# Designing a nanobody against a DUF3598 domain-containing protein

A proline, its ring offering a small nonpolar knob, sits in a loop just past a helix of our target, a DUF3598 domain-containing protein from Synechococcales. Nearby runs a valine-rich strand. The binder is a nanobody with three variable loops, CDR1 to CDR3, on a supporting framework. Every structure and binding outcome here is a prediction, with no experimental measurement behind it.

Target: MTQAFSASSVRADWSPSPEPKQWQQLRQSLLPGDSWRFVDATSTDQLEAGEYIRRPRTVGDSVELDAGLILKKADQPEWSVRVVPMRAVCPEDRLERKDANGGWTPYPGRAVTAVRVRWICSL

Starting nanobody: QVQLQESGGGLVQAGGSLRLSCTASGRTSSIYAMGWFRQAPGKEREFVATVIWSGGGADYADSVKGRFTISRDNAKNTVYLQMNSLKPEDTAVYYCAALLRSPGDPYLYRLYWGQGTQVTVSS

Predicted complex (target, then binder):
């Protein structure tokens, strides 16, 4: 009898923390209407940023969604918002964004992007 | 560039009503949402209500829900705030705000402010 050795890679599951109160007010004002779901917030000397998604929908091996970004850079006078149609390409742990022609182009990721994609794909 | 002009503020007794108006001029074809914020002395500016310009709905702060109603008249580029059952706690400068799509970036929105109008609710 030969005992099979499997190398299982146990990755820590990541999920969003509860939306902080100060971000709730910003979301209500700057991402109005729909059920935006809090993902993460970043606060540094250079940047305040809140990340949201809405309407995840499975399409084949991908999850399509809107990404919402509430942003204030230290050198800018006011908040700005991005709302970008995106999809999580689940087999590849990567994001794509919709371009002006309706096609999908790769979204440059950060180290945390793959973790976020795995979470999106588990929804 | 957008300009926002508020009107309709004033002094009213508790339990009374006021209607605020805000008219936008300039790049009004780029408006995504309009809304109202308020700032009482010694407090941070807080969200009151917002409406999606294309008719996708309205959102309200918990403190005003059921008493205030936001509405829009797209033909006049005007948003209204009907304030009923006013309380002394509603005393504040009320600011109109507009969220506009940015030129040259189809996914970017920026926030613009009016000059504010004083609402004072006496007991």
């Amino acid at each position: 009898m030969t005992q099979a050795f499997s190398a299982s890679s146990v990755r820590a599951d990541w999920s969003p923390s509860p939306e902080p109160k100060q971000w709730q007010q910003l979301r209500q004002s700057l991402l109005p209407g729909d059920s935006w779901r809090f993902v993460d917030a970043t606060s540094t000397d250079q940047l305040e940023a809140g990340e949201y998604i809405r309407r995840p929908r499975t399409v084949g091996d991908s999850v399509e969604l809107d990404a919402g970004l509430i942003l204030k850079k230290a050198d800018q006078p006011e908040w700005s918002v991005r709302v970008v149609p995106m999809r999580a390409v689940c087999p590849e742990d990567r994001l794509e964004r919709k371009d002006a022609n309706g096609g999908w182009t790769p979204y440059p990721g950060r180290a945390v992007t793959a973790v976020r994609v795995r979470w999106i794909c588990s929804l | 560039q957008v300009q926002l002009q508020e009107s309709g503020g004033g002094l009213v007794q508790a339990g009374g009503s006021l209607r605020l108006s805000c008219t936008a001029s300039g790049r009004t074809s780029s408006i995504y949402a309009m809304g109202w914020f308020r700032q009482a002395p010694g407090k941070e500016r807080e969200f009151v209500a917002t409406v999606i310009w294309s008719g996708g709905g309205a959102d309200y702060a918990d403190s005003v829900k059921g008493r205030f109603t936001i509405s829009r008249d797209n033909a006049k580029n005007t948003v209204y705030l009907q304030m009923n059952s006013l309380k002394p706690e509603d005393t504040a400068v009320y600011y109109c705000a507009a969220l506009l799509r940015s030129p040259g970036d189809p996914y970017l929105y920026r926030l613009y402010w009016g000059q504010g109008t004083q609402v004072t609710v006496s007991s």

Numbering is sequential along each chain, not by an antibody scheme. Target residues are labelled as such; all others are the binder's. Each round makes replacements in the incumbent, the best design so far, and is judged against it.

## Round 1: T50S/L108M/L111Y

Problem: Is T50S/L108M/L111Y predicted to hold the target more tightly?

Solution: Seemingly not; its modelled grip loosens greatly. In the starting design, T50 in CDR2 rests against target P32. In CDR3, L111 meets target L30 and L108 grazes the target strand at S80 to R82. The variant has no reliable placement. Losing threonine's methyl or crowding a leucine pair with tyrosine could hurt, but the replacements cannot be separated. The starting design stays.

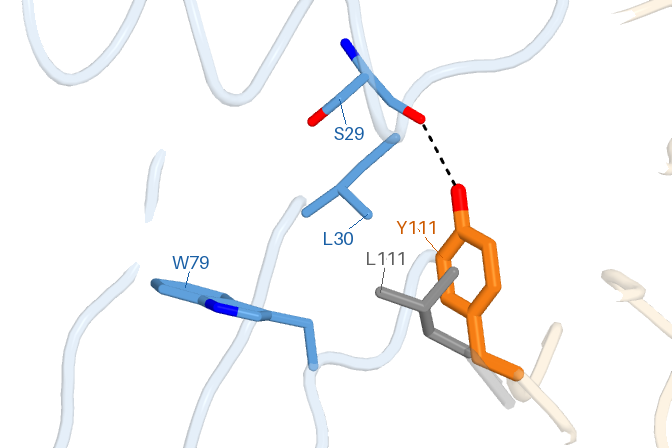
L111Y beside target S29, L30 and W79, with the old side chain gray, the new one orange and target residues blue. Throughout, dashed lines are the polar contacts of just the one model drawn; the description keeps to bonds found in a majority of the models.

## Round 2: L99I

Problem: Is L99I bad news for predicted binding?

Solution: Yes, predicted binding suffers badly. L99 in CDR3 lies against target L30, and with isoleucine the complex becomes uncertain. Both side chains are nonpolar and equal in size, but isoleucine branches nearer the backbone, so shape probably matters here.

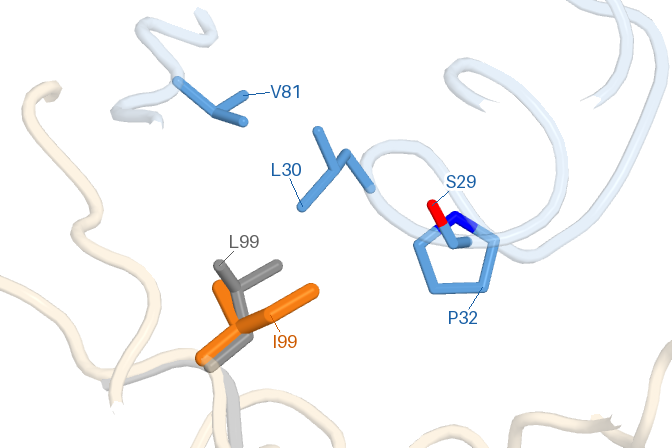
L99I with target S29, L30, P32 and V81.

## Round 3: I52L/Y107D/L108V

Problem: Does I52L/Y107D/L108V damage predicted binding?

Solution: It does, severely. I52 in CDR2 touches target P32. Y107 in CDR3 covers target V83, V84 and P85, pairs backbones with target V83 and hydrogen-bonds to the backbone of target K98. No dependable arrangement emerges for the variant. A short, charged aspartate seems ill suited to that nonpolar patch, though the other replacements may contribute.

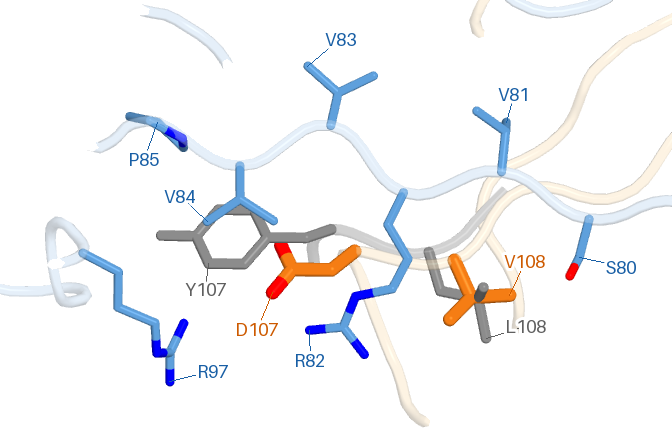
Y107D/L108V along target S80 to P85, with target R97.

## Round 4: D59G/L99R/L111N

Problem: Would D59G/L99R/L111N be a stronger or weaker candidate for binding?

Solution: Much weaker, the prediction suggests. D59 in CDR2 only brushes target Q28 and G33, while L99 and L111 both contact target L30. The variant's position is unresolved. Surrounding a target leucine with charged and polar groups is a plausible cause, though untested apart from D59G.

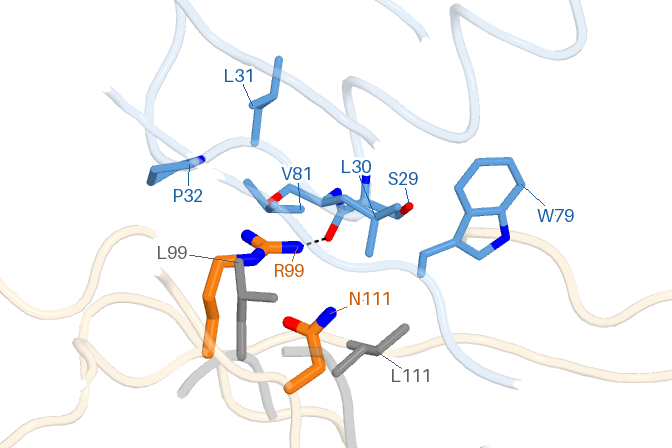
L99R/L111N near target S29 to P32, W79 and V81.

## Round 5: D105Y/Y107M/R110Q

Problem: Is D105Y/Y107M/R110Q expected to bind better than, worse than or the same as the incumbent?

Solution: Far worse, as modelled. In CDR3, D105 forms a salt bridge with target R82, and R110 skims target S80. The variant gives up both the acidic partner and the ring of Y107, and finds no convincing fit. Either loss could matter.

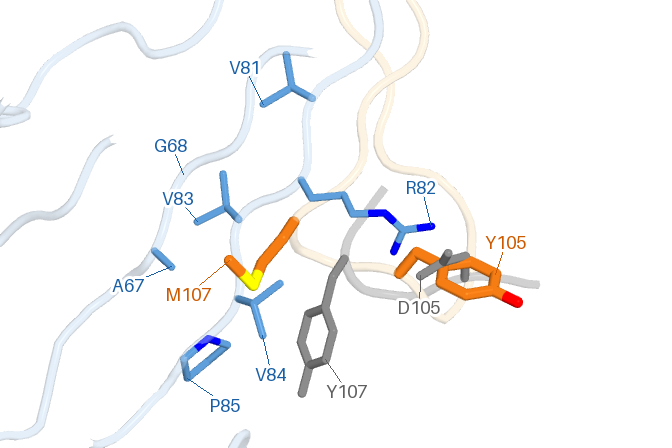
D105Y/Y107M laid onto the earlier design's pose, near target A67, G68 and V81 to P85.

## Round 6: Y32R/S102D

Problem: Is Y32R/S102D predicted to hold the target more tightly?

Solution: Seemingly yes; its modelled grip tightens. Y32 in CDR1 leaned on target P32, whereas R32 lies near target R54, a like charge that should repel it. Position 102 in CDR3 has no lasting contact either way. Elsewhere, D59 gains a hydrogen bond to target Q28, which may help, but the contacts do not fully explain the gain. Both replacements enter the incumbent.

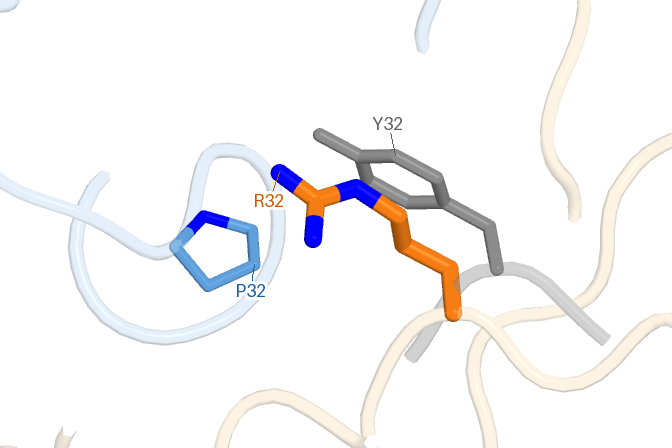
Y32R beside target P32.

## Round 7: I52V/G55S/P106Q

Problem: Is I52V/G55S/P106Q bad news for predicted binding?

Solution: No, good news: predicted binding rises. V52 keeps isoleucine's contact with target P32 using a smaller nonpolar side chain. Position 55 in CDR2 remains out of steady contact, and Q106 in CDR3 just reaches target A100, which proline did not. These small differences single out no cause. All three replacements carry forward.

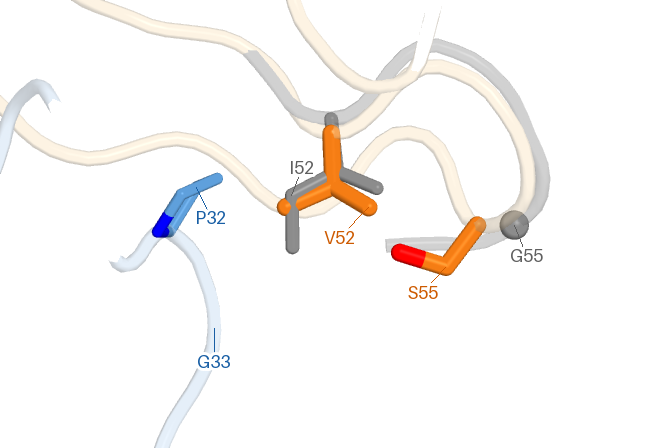
I52V/G55S near target P32 and G33.

## Round 8: S30G

Problem: Does S30G damage predicted binding?

Solution: It doesn't; predicted binding improves. Neither serine nor glycine at this CDR1 position engages the target, yet the interface shifts. T50 gains a hydrogen bond to the backbone of target S29 and nestles against target S29 and P32. Framework F47 leaves target Q25, and L99 leaves target P32. Glycine's flexible backbone may let the binder settle differently. S30G joins the incumbent.

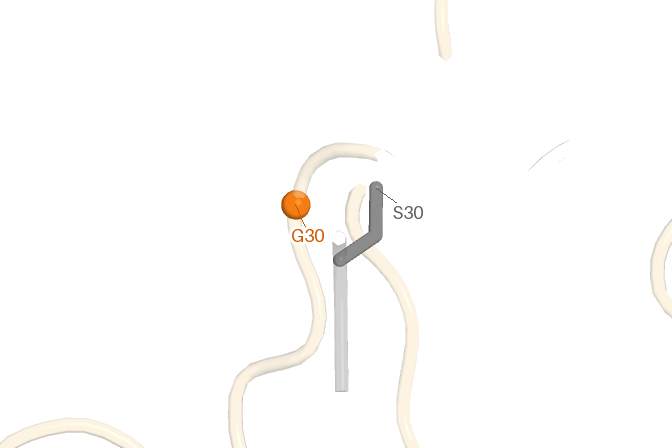
S30G, with no target residue close enough to draw.

## Round 9: G30S/S55G/G104D

Problem: Would G30S/S55G/G104D be a stronger or weaker candidate for binding?

Solution: Weaker, the prediction suggests. None of these positions holds a contact before or after, but T50 loses its hydrogen bond to target S29 and L99 parts from target V81. This fits an indirect benefit from G30, although the reversal at 55 and the new CDR3 charge at 104 may also count. The incumbent stands.

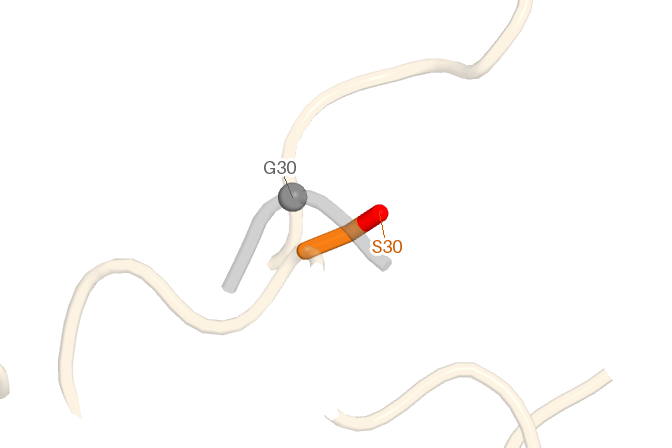
G30S, with no target residue within drawing range.

## Round 10: Y107S/L108I

Problem: Is Y107S/L108I expected to bind better than, worse than or the same as the incumbent?

Solution: Far worse, as modelled. Y107 in the incumbent spans target V84, P85 and R97 and bonds to the backbones of target V83 and K98. Serine trades all this for a hydrogen bond to target R82. I108 lies against target R82 as leucine did, so the missing ring is the likelier cause. T50 also loses target S29 and P32, apparently uncompensated by new contacts from D59 to target Q28 and L99 to target P32.

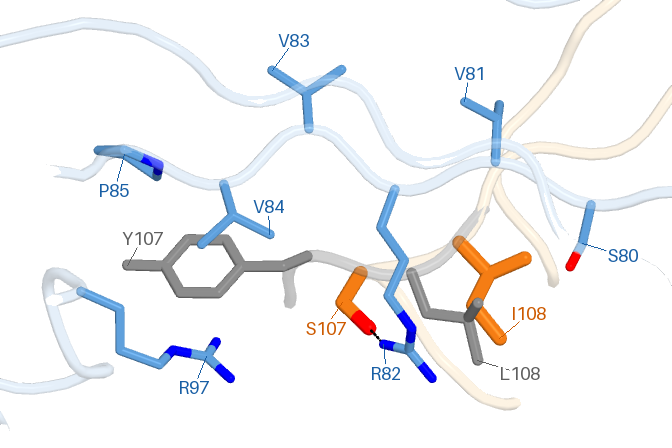
Y107S/L108I along target S80 to P85, with target R97.

## Round 11: Y109S

Problem: Is Y109S predicted to hold the target more tightly?

Solution: Seemingly not; its modelled grip loosens sharply. Y109 in CDR3 pairs backbones with target V81 and lays its ring on target V83. Serine could make the same backbone bond, yet the variant cannot be placed with confidence. The pairing probably needs support from a large side chain.

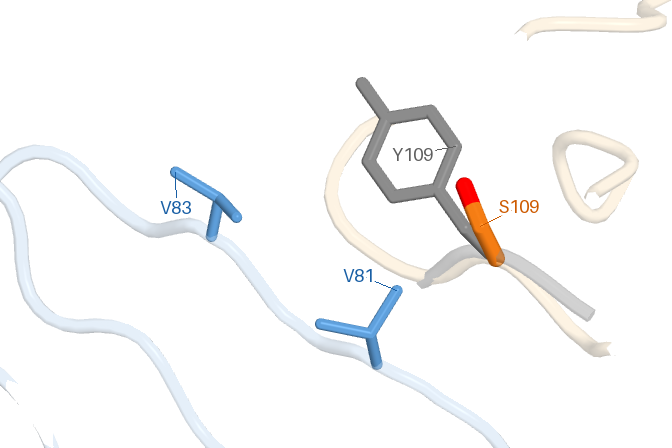
Y109S beside target V81 and V83.

## Round 12: R32F/A33W/L108Y

Problem: Is R32F/A33W/L108Y bad news for predicted binding?

Solution: Yes, predicted binding suffers greatly. F32 keeps the incumbent's contact with target V83 and removes the like charge near target R54. In CDR1, A33 touched target P32, while W33 also reaches target S29 and L30, bonding to the latter's backbone. Y108 adds target S80 to its contact with target R82. However, T50 loses target S29 and D59 no longer rests on target Q28. The added bulk may displace better contacts than it makes.

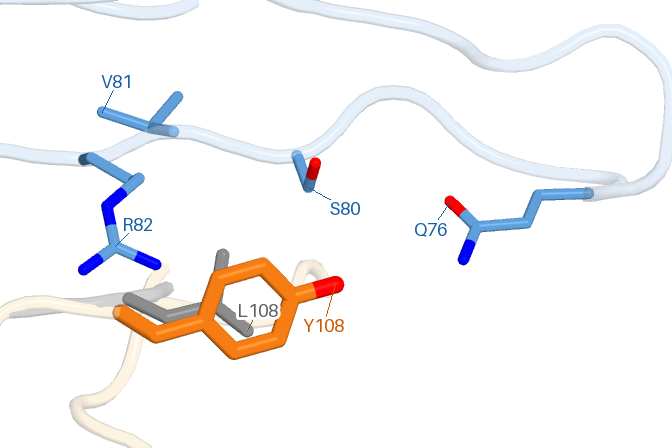
L108Y near target Q76, S80, V81 and R82.

## Round 13: D59K

Problem: Does D59K damage predicted binding?

Solution: It does, heavily. D59 sits against target Q28 and hydrogen-bonds to the backbone of target G33. Lysine keeps only a bond to that backbone, and T50 loses target S29 and P32. R32 and L99 pick up target P32 and Y107 adds target V83, suggesting that a long, positive side chain shifts the binder into a poorer fit.

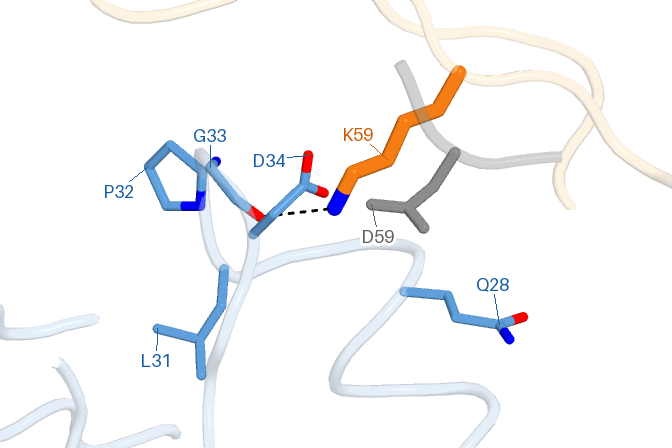
D59K with target Q28 and L31 to D34.

## Round 14: L108Y/Y109S

Problem: Would L108Y/Y109S be a stronger or weaker candidate for binding?

Solution: Much weaker, the prediction suggests. L108 lay along target R82 and Y109 over target V83, but the variant has no trustworthy binding geometry. Y109S alone behaves similarly, so a ring next door apparently cannot substitute for the one removed.

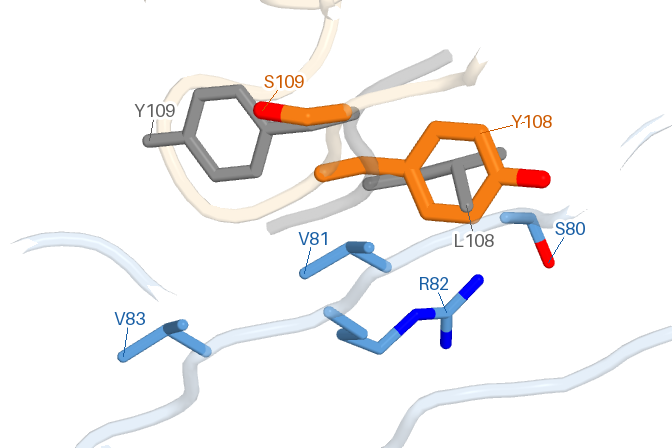
L108Y/Y109S along target S80 to V83.

## Round 15: G57Q/D59N/Y109W

Problem: Is G57Q/D59N/Y109W expected to bind better than, worse than or the same as the incumbent?

Solution: Far worse, as modelled. W109 preserves tyrosine's contacts with target V81 and V83. In CDR2, Q57 adds a hydrogen bond to target D34 where glycine had none, but N59 only grazes target Q28 and P32 to D34, dropping aspartate's bond to target G33. T50 loses target S29, and framework W113 no longer lies against target E78. Losing D59 may contribute, but no replacement is isolated.

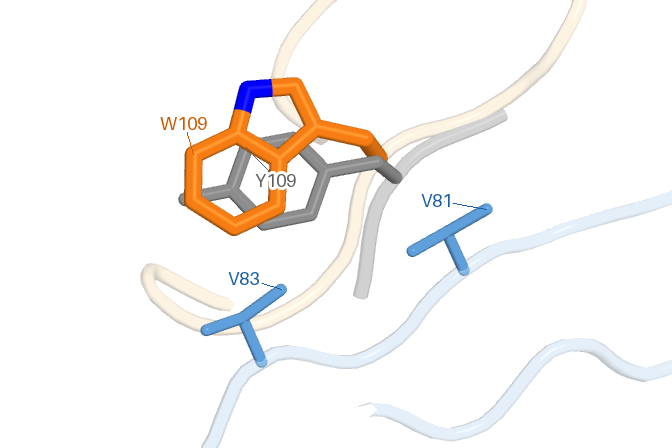
Y109W beside target V81 and V83.

## Round 16: Y107I

Problem: Is Y107I predicted to hold the target more tightly?

Solution: Seemingly not; its modelled grip is far looser, and its location becomes uncertain. Isoleucine lacks both the flat ring that covers target V84, P85 and R97 and the hydroxyl able to reach the backbone of target K98. Being nonpolar appears insufficient here.

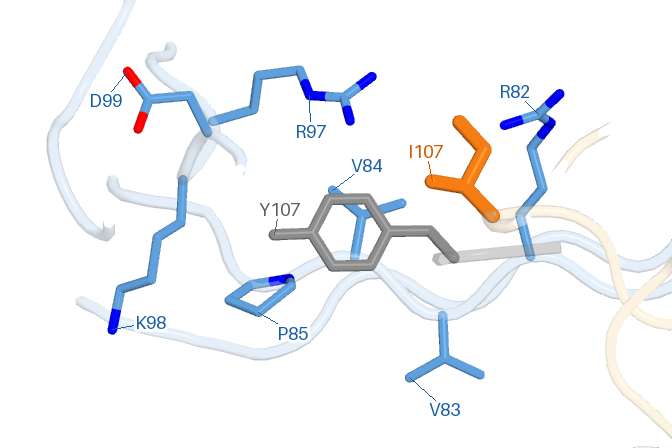
Y107I laid onto the earlier design's pose, near target R82 to P85 and R97 to D99.

## Round 17: Y107V/L108Q

Problem: Is Y107V/L108Q bad news for predicted binding?

Solution: Yes, predicted binding suffers badly. V107 retains the backbone pairing and touches target V83 and V84, but misses target P85, R97 and K98. Q108 stays against target R82 and adds a hydrogen bond to it. F47 gains target Q25 and D59 bonds to target Q28 instead of target G33, while T50 loses target S29. The extra polar contacts seemingly cannot replace tyrosine's reach.

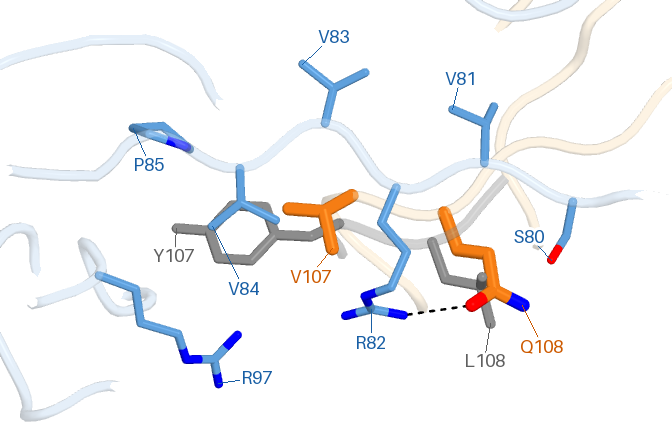
Y107V/L108Q along target S80 to P85, with target R97.

## The final design: S30G/Y32R/I52V/G55S/S102D/P106Q

The round 8 incumbent is the best overall. It is predicted to bind far better than the starting nanobody, with a confidently modelled interface.

Final nanobody: QVQLQESGGGLVQAGGSLRLSCTASGRTSGIRAMGWFRQAPGKEREFVATVVWSSGGADYADSVKGRFTISRDNAKNTVYLQMNSLKPEDTAVYYCAALLRDPGDQYLYRLYWGQGTQVTVSS

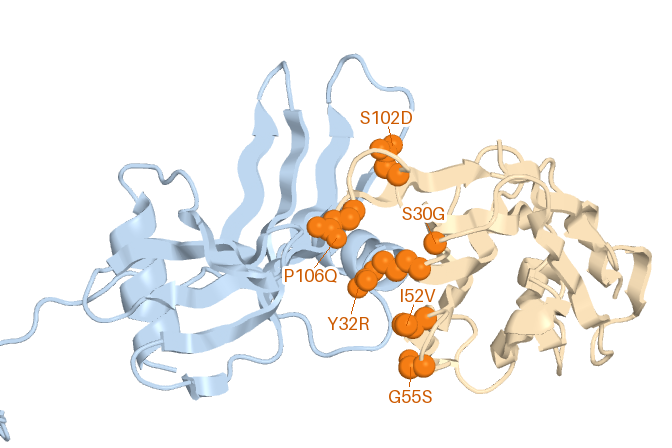
The whole final complex, target pale blue and binder pale orange, with side chains that differ from the start as orange spheres.

## What this target wants

Along the target strand, the predictions favor a CDR3 that pairs backbones with target V81 and V83, supported by large aromatic side chains. Tyrosine is favored at 107 and 109. L108 and the acidic D105 attend target R82, though neither is changed in isolation.

At the target helix, they favor nonpolar partners: L99 and L111 at target L30, with framework F37 and F47 at target S29. W113 adds a hydrogen bond to target E78. Around target P32, they favor the compact A33, T50 and V52, with aspartate at 59 meeting target Q28 and G33. G30 appears to help indirectly, and the bond from T50 to target S29 that arrives with it is absent from every later variant that can be placed.

The predictions argue against smaller side chains at 107 or 109, isoleucine at 99, lysine at 59 and, less certainly, added bulk near target P32. They favor preserving this fit over collecting extra contacts.